User: My target is an HTH LytTR-type domain-containing protein from Aliidiomarina, possibly just one domain of it, and I have a 72-residue minibinder.

Target: MFDIHQELFAAKSAPGIVEVIRLSNVSHIKASGNYVDFELLNGHVFHRMTLTRLKEQLPAHFIQVHRSFIINLAHLQRLQSELGRYTECVLTGGKTVPIGKQYRKMLLDLLRIDQSDHVD

Starting design: NNGKTPGQIADEQINLLSGIMANLQETMEREGLTGSPAVEAFERLQPIAAPIMDELRKIVIAQEAEEEAAEQ

The two are predicted to dock like this:
Amino acid sequence: MFDIHQELFAAKSAPGIVEVIRLSNVSHIKASGNYVDFELLNGHVFHRMTLTRLKEQLPAHFIQVHRSFIINLAHLQRLQSELGRYTECVLTGGKTVPIGKQYRKMLLDLLRIDQSDHVD
Amino acid sequence: NNGKTPGQIADEQINLLSGIMANLQETMEREGLTGSPAVEAFERLQPIAAPIMDELRKIVIAQEAEEEAAEQ
């Protein structure tokens, strides 16, 4: 059964304007106070909403990885590490998103990554 | 400024700018000003404000990274 909320999101992008977003085209979402910015493969769309409220309306594969970023797991290509810890997500198109300290363990557990002290 | 880090200052400016834009959009919707030249002006403002907020966010992220490194 098609669930439209798994595929589409209606964004109030400007006064009196609704833009329909196809979620499969969204790599990540950035928060700026009272706005979120959906990053698409070929553009972006603003929506007046807090990140906290937005999370409640997104499919489960949209995961918060930083206090200001949600990523679409379908676009996650790799994690990058620095000084023995994973600090960035690399997404489709080479776009990067930081991993927040308080989100790192949750993300690694979700991906079933065993954090090792080995540097080999 | 007195005791604020560059990241805290940048975060405050992000909240101020986004707050002004959100309040303007809400007011225009509530007062029925949709579909007017004012909406077109709002749409021109967003592509100017967004890159500014992106650059400020980079300062916030850099500050967070510095603070995490210092905790080790």
């Amino acid at each position: 059964m098609f669930d439209i909320h798994q595929e589409l999101f209606a964004a109030k992008s400007a006064p009196g304007i609704v833009e329909v977003i196809r979620l499969s085209n969204v790599s990540h979402i950035k928060a700026s106070g009272n706005y979120v910015d959906f990053e698409l493969l070929n553009g972006h769309v603003f929506h007046r909403m807090t990140l906290t409220r937005l999370k409640e309306q997104l499919p489960a594969h949209f995961i918060q990885v930083h206090r200001s970023f949600i990523i679409n797991l379908a676009h996650l290509q790799r994690l990058q590490s620095e000084l023995g810890r994973y600090t960035e997500c690399v997404l489709t198109g080479g776009k990067t998103v930081p991993i927040g300290k308080q989100y790192r363990k949750m993300l690694l557990d979700l991906l079933r990554i065993d954090q090792s002290d080995h540097v080999d | 400024n007195n005791g604020k880090t560059p990241g805290q200052i940048a975060d405050e400016q992000i909240n101020l700018l986004s707050g002004i834009m959100a309040n303007l959009q809400e007011t225009m919707e509530r007062e029925g000003l949709t579909g007017s030249p004012a909406v077109e002006a709002f749409e021109r403002l967003q592509p100017i404000a967004a890159p500014i907020m992106d650059e400020l966010r980079k300062i916030v992220i850099a500050q967070e990274a510095e603070e995490e490194a210092a905790e080790q």

How does the design sit?

Reply: Every structure and outcome here is computed; none comes from an assay. Two binder helices lie across the target's strands and loops. The first covers target Ser32, Tyr35, Pro15 and Arg48. The second runs from target Ala14 past Phe46, Lys30 and Phe69, ending in glutamates that pair with target Arg67, Arg85, Lys101 and Arg104. The starting design is our initial running best, against which a step is judged.

User: Would Met21Tyr+Gln25Phe+Ala69Glu bind weaker than the running best, or stronger?

Reply: Probably neither; the predictions are roughly equal. Binder Tyr21 still rests on target Tyr35, and Phe25 on target Ala14 and Pro15, but both positions lose their hydrogen bonds. Binder Glu69 reaches target Leu83, while target Arg48 switches from binder Glu29 to Glu26. Gains and losses may cancel, and the running best stays.

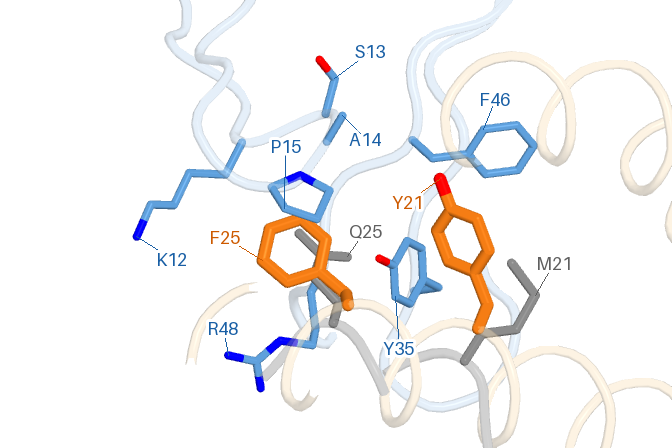
Gln25Phe and Met21Tyr near target Pro15, Tyr35 and Arg48, with old side chains gray, new ones orange and target residues blue. The close-ups each come from a single predicted structure, whose polar contacts are dashed; the text counts only contacts that most of the models share.

User: Will Ile61Lys+Glu64Leu+Glu68Gly let the binder engage the target more strongly?

Reply: No, far less strongly in the prediction, which finds no reliable placement. Binder Ile61 has a hydrophobic seat on target Phe69 and Pro98, while binder Glu64 and Glu68 form salt bridges with target arginines. The mutations put a charge on that seat and remove both acids, so no single one can be blamed.

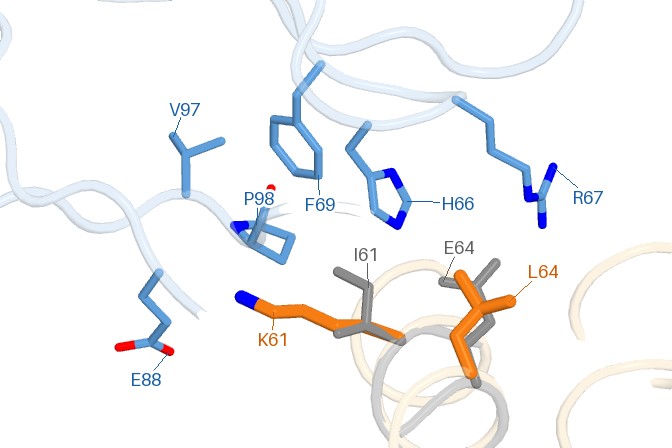
Ile61Lys and Glu64Leu, overlaid on the earlier pose, near target His66, Arg67, Phe69 and Pro98.

User: Does Ser18Glu+Phe42Tyr+Glu64Arg weaken the interaction?

Reply: Yes, the predicted interaction is much weaker, with no dependable pose. Binder Ser18 normally hydrogen-bonds to the backbone of target Ser32, and binder Phe42 covers target Ala14 and Pro15. Glutamate may crowd the first site, and binder Arg64 would face target Arg67, turning attraction into repulsion.

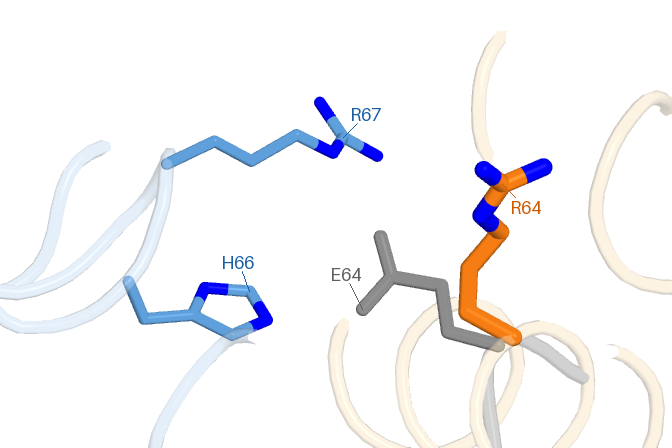
Glu64Arg, overlaid on the earlier pose, beside target His66 and Arg67.

User: Is the Asp11Lys+Gln25Trp+Phe42Tyr version a better binder than the running best?

Reply: No, it is predicted to be poorer. Binder Lys11 puts a like charge beside target Arg67, replacing a salt bridge. Binder Trp25 spreads over target Lys12 to Pro15 but lacks glutamine's hydrogen bonds, and binder Tyr42 trades packing for a hydrogen bond to the backbone of target Ser13. Any of these could contribute.

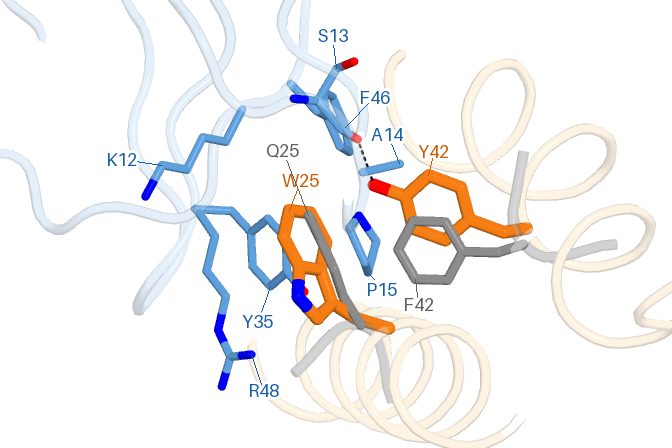
Gln25Trp and Phe42Tyr near target Ser13, Ala14, Pro15 and Arg48.

User: Any binding penalty from Asp11Leu+Glu43Asp+Glu68Met?

Reply: Yes, a predicted penalty. Binder Leu11 loses target Arg67, and the shorter Asp43 only grazes target Ala14. Binder Met68 still touches target Lys101 but cannot form salt bridges with Arg85 and Arg104. Removing acids opposite this basic surface is a plausible cause.

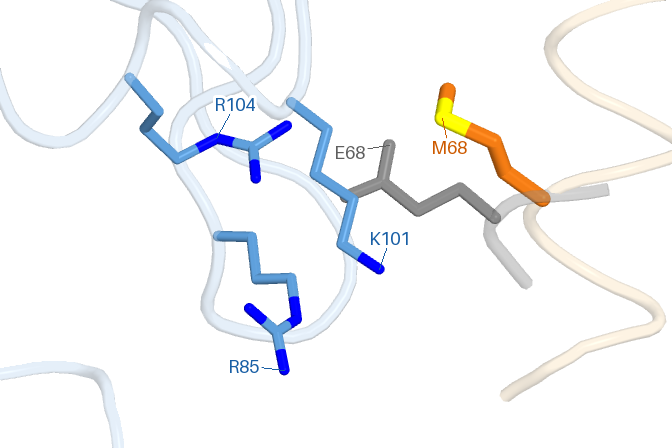
Glu68Met beside target Arg85, Lys101 and Arg104.

User: Would Gln25Ile alone bind weaker or stronger?

Reply: Much weaker, by the prediction, and no trustworthy pose emerges. Binder Gln25 hydrogen-bonds to target Tyr35 and the backbone of Lys12, which isoleucine's side chain cannot do. Phenylalanine was tolerated here alongside other mutations, though, so isoleucine's branched shape may matter too.

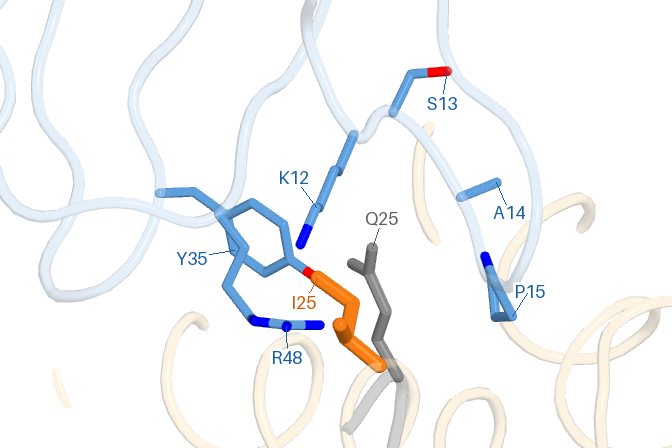
Gln25Ile, overlaid on the earlier pose, near target Lys12, Pro15, Tyr35 and Arg48.

User: Will Pro47Glu let the binder engage more strongly?

Reply: Yes, far more strongly in the prediction, and it becomes the running best. The contacts hardly explain it. Binder Pro47 has no lasting target contact, and Glu47 merely brushes target His44. Binder Gln46 gains a hydrogen bond to target Tyr35 while other contacts fade. Proline lacks the backbone NH a helix needs, so replacing it may steady the second helix.

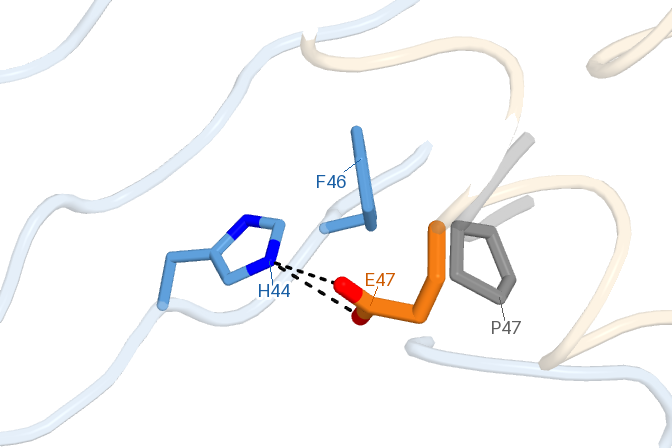
Pro47Glu near target His44 and Phe46.

User: Does Arg57Asp weaken the interaction?

Reply: Yes, it is predicted to. Binder Asp57 turns a like-charge contact with target Lys30 into a salt bridge, but binder Gln46 loses its hydrogen bonds and Ile61 leaves target Phe69. A short side chain that suits helices poorly may cost more than the charge pair earns.

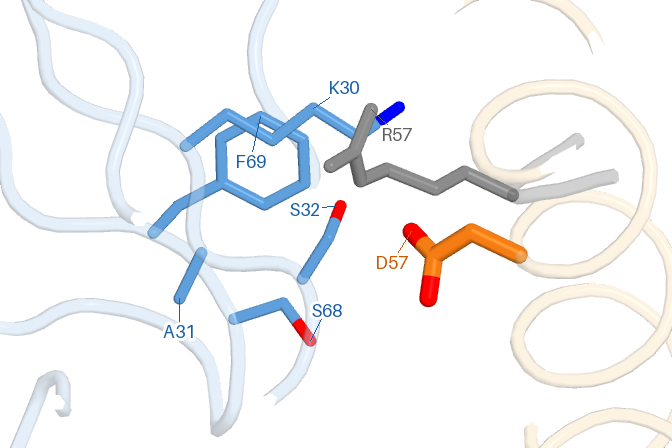
Arg57Asp near target Lys30, Ser32 and Phe69.

User: Is the Glu29Lys+Gln46Tyr+Glu64Asp version the better binder?

Reply: No, it is predicted to be far poorer, and the pose shifts. Binder Lys29 abandons target Pro15 and Arg48 for Glu19. Binder Tyr46 bonds to target His44 instead of Ser13 and Tyr35, while binder Asp64 keeps target His66 and Arg67. The charge reversal at 29 may help pull the binder out of place, but it isn't isolated.

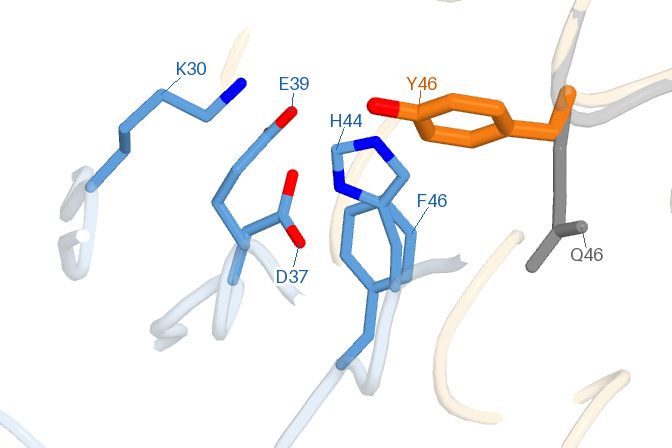
Gln46Tyr near target His44 and Phe46, with the old binder overlaid on the new pose.

User: Any binding penalty from Ala22Ile+Gln46Glu+Arg57Trp?

Reply: Yes, the prediction shows one. Binder Ile22 adds contact with target Asn34, and Trp57 moves from target Lys30 to Ser68 and Phe69. Binder Glu46 keeps the hydrogen bond to target Tyr35 but loses the one to Ser13. These contacts don't reveal which mutation is costly.

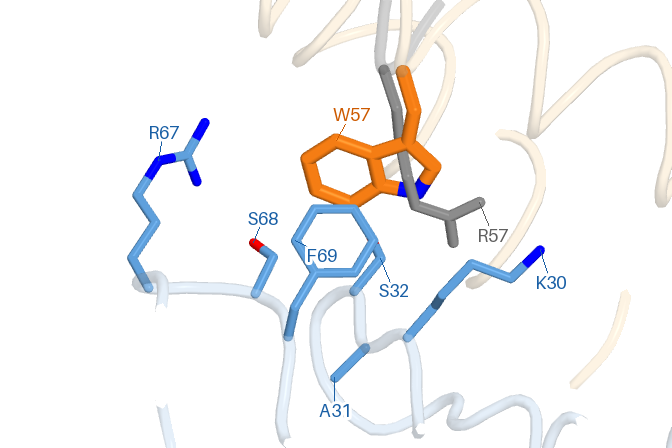
Arg57Trp near target Lys30, Ser68 and Phe69.

User: Would Met28Arg+Glu29Tyr bind weaker or stronger?

Reply: Far weaker, according to the prediction, with a shifted pose. Both original binder residues lean on target Pro15. Arg28 finds no stable partner, and Tyr29 gives up target Arg48 for Ser13, Ile17 and Glu19. Covering that proline may help position the first helix.

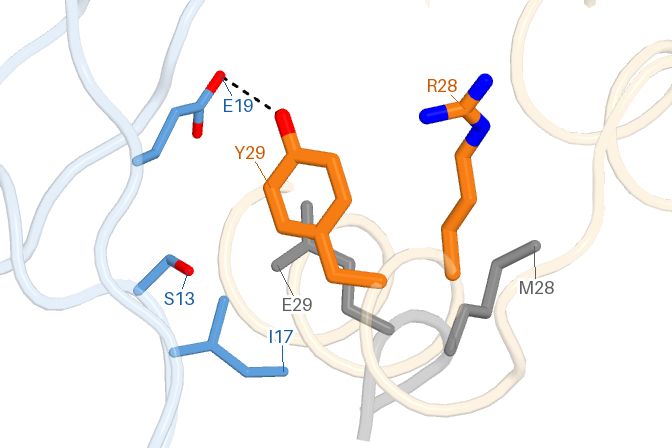
Glu29Tyr and Met28Arg near target Ser13, Ile17 and Glu19, with the old binder overlaid on the new pose.

User: Will Ala50Arg+Met53Arg let the binder engage more strongly?

Reply: Yes, stronger binding is predicted, so this becomes the running best. Where alanine scarcely reaches the target, binder Arg50 lies along target His44 and Phe46 and forms salt bridges with Asp37 and Glu39, despite nearby Lys30. Binder Arg53 only skims target Ser32 and Phe46. Reaching the acidic pair looks like the benefit, though the mutations come together.

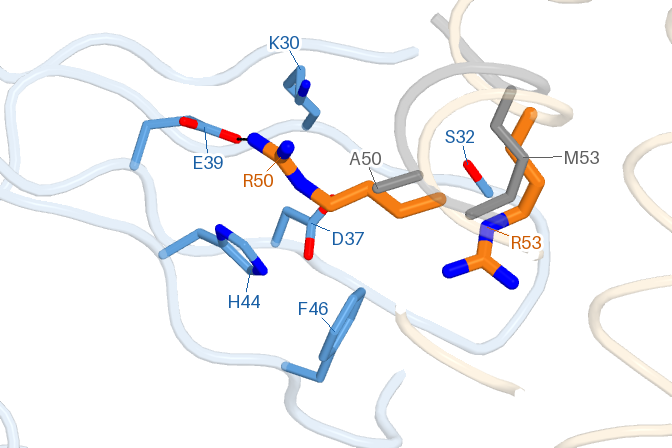
Ala50Arg and Met53Arg near target Asp37, Glu39, His44 and Phe46.

User: Does Ser36Arg+Glu43Leu+Gln46Met weaken the interaction?

Reply: No, the predicted interaction tightens, and this is the new running best. Binder Leu43 keeps target Ala14 and adds Phe46, while binder Met46 lies against target Tyr35 and Phe46. Binder Arg53 now bonds to target Ser32 and Asp37. Binder position 36 has no persistent contact either way. Nonpolar cover for the aromatic rings plausibly helps, although the credit can't be divided.

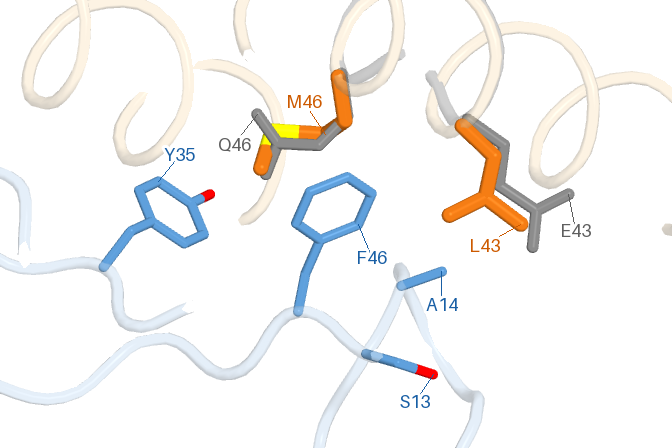
Gln46Met and Glu43Leu near target Ala14, Tyr35 and Phe46.

User: On this running best, does Gln25Ile make a better binder?

Reply: No, a poorer one in the prediction, though the drop is smaller than before. Binder Ile25 touches target Ala14, Pro15 and Phe46 but loses glutamine's hydrogen bonds to Tyr35 and Arg48. Binder Met21 also leaves target Tyr35, suggesting that isoleucine unsettles its neighbours.

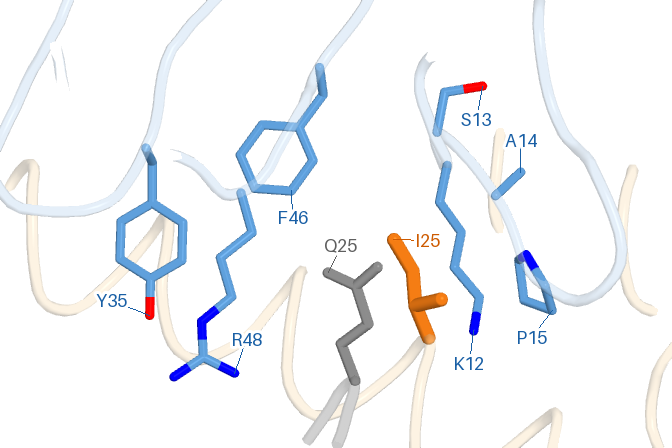
Gln25Ile near target Pro15, Tyr35, Phe46 and Arg48.

User: Any binding penalty from Ile14Lys?

Reply: Yes, a large predicted penalty, with no credible pose. Binder Ile14 rests against target Ser32. Lysine may bring a charge into a snug spot or disturb the binder's own packing; that modest contact alone doesn't explain the drop.

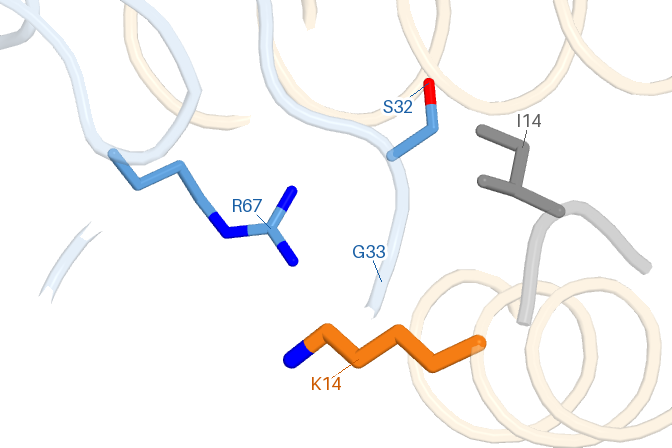
Ile14Lys, overlaid on the earlier pose, near target Ser32, Gly33 and Arg67.

User: Would Glu68Lys bind weaker or stronger?

Reply: Weaker, most likely, going by the prediction. Binder Glu68 forms salt bridges with target Arg85 and Arg104, whereas lysine sets a positive charge beside both. This single mutation supports the idea that the patch prefers an acid.

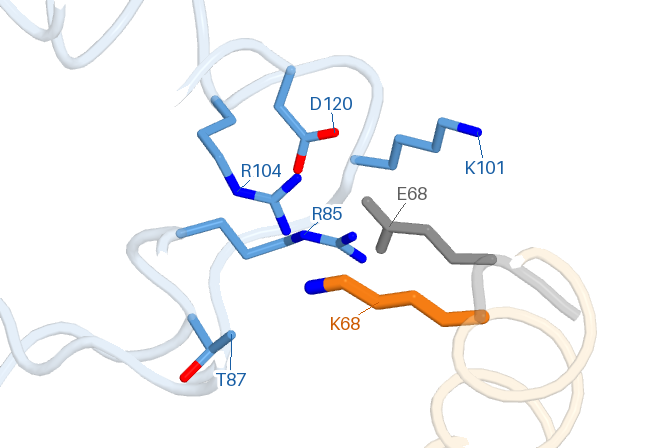
Glu68Lys near target Arg85, Lys101 and Arg104.

User: Will Glu64Pro let the binder engage more strongly?

Reply: No, much less strongly in the prediction. Binder position 64 loses its hydrogen bond to target His66 and its salt bridge with Arg67, and binder Glu68 loses target Arg85. Proline probably distorts the helix as well as removing the acid.

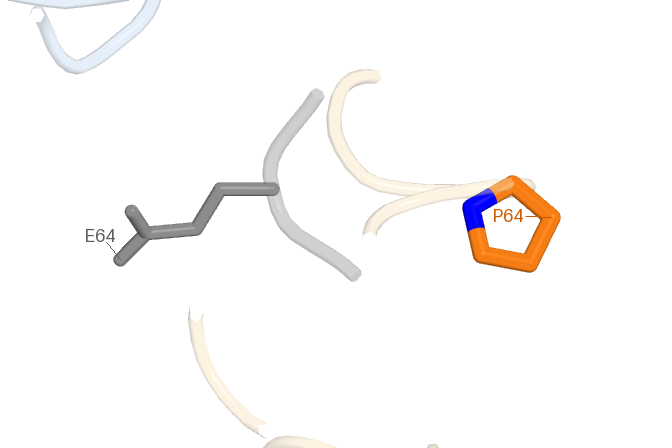
Glu64Pro, with the old binder overlaid on the new pose and no target residue close enough to draw.

User: Does Arg57Met weaken the interaction?

Reply: No, the predicted interaction is essentially unaffected, and the running best stays. Binder Met57 gives up hydrogen bonds to target Ala31 and Ser32, but escapes the like charge of Lys30 and nestles against Ser68 and Phe69. The trade appears even.

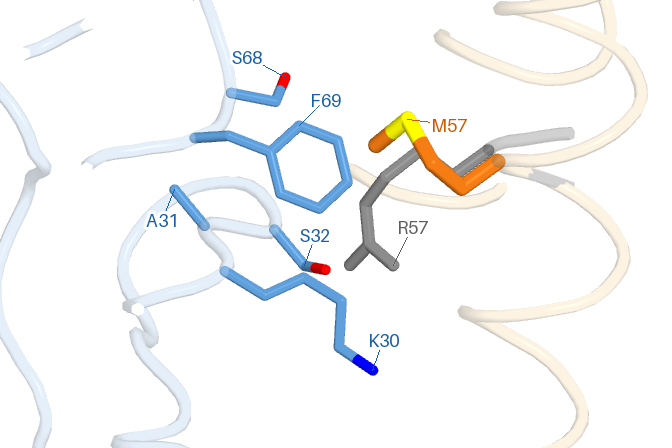
Arg57Met near target Lys30, Ser32, Ser68 and Phe69.

User: Which design is best overall?

Reply: The one carrying Ser36Arg+Glu43Leu+Gln46Met+Pro47Glu+Ala50Arg+Met53Arg. It is predicted to bind far better than the starting design, with a confidently modelled interface.

Final design: NNGKTPGQIADEQINLLSGIMANLQETMEREGLTGRPAVEAFLRLMEIARPIRDELRKIVIAQEAEEEAAEQ

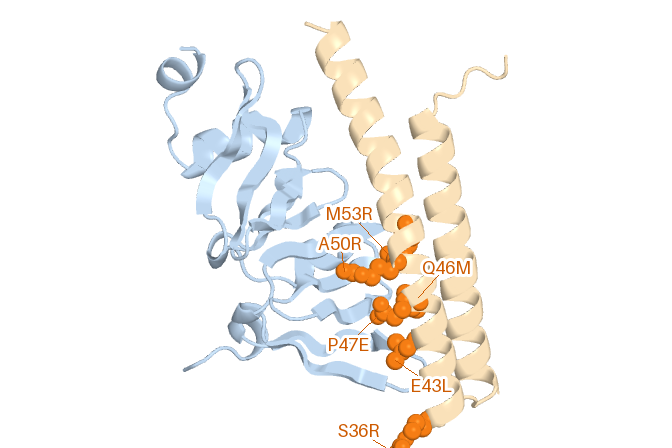
The whole final complex, with the target pale blue, the binder pale orange and side chains that differ from the start as orange spheres.

User: What does this target want from a binder?

Reply: The predictions favor an unbroken second helix with chemistry matched to each patch. At binder positions 43 and 46, they favor nonpolar side chains against target Ala14, Tyr35 and Phe46. Beside these, binder Glu47 meets target His44, and arginines at 50 and 53 reach the acidic patch of target Asp37 and Glu39. Acids at binder 64 and 68, and probably 11, suit target Arg67, Arg85 and Arg104. Binder 57 accepts a long side chain, arginine or methionine.

They also favor keeping binder Ile14 against target Ser32 and Gln25 between target Tyr35 and Arg48. With less certainty, the same goes for binder Met28 and Glu29 on target Pro15, and Ile61 on target Phe69 and Pro98.

On the binder, they argue against proline at 47 or 64, lysine at 14, isoleucine at 25, aspartate at 57, and positive charges facing the target's basic patch.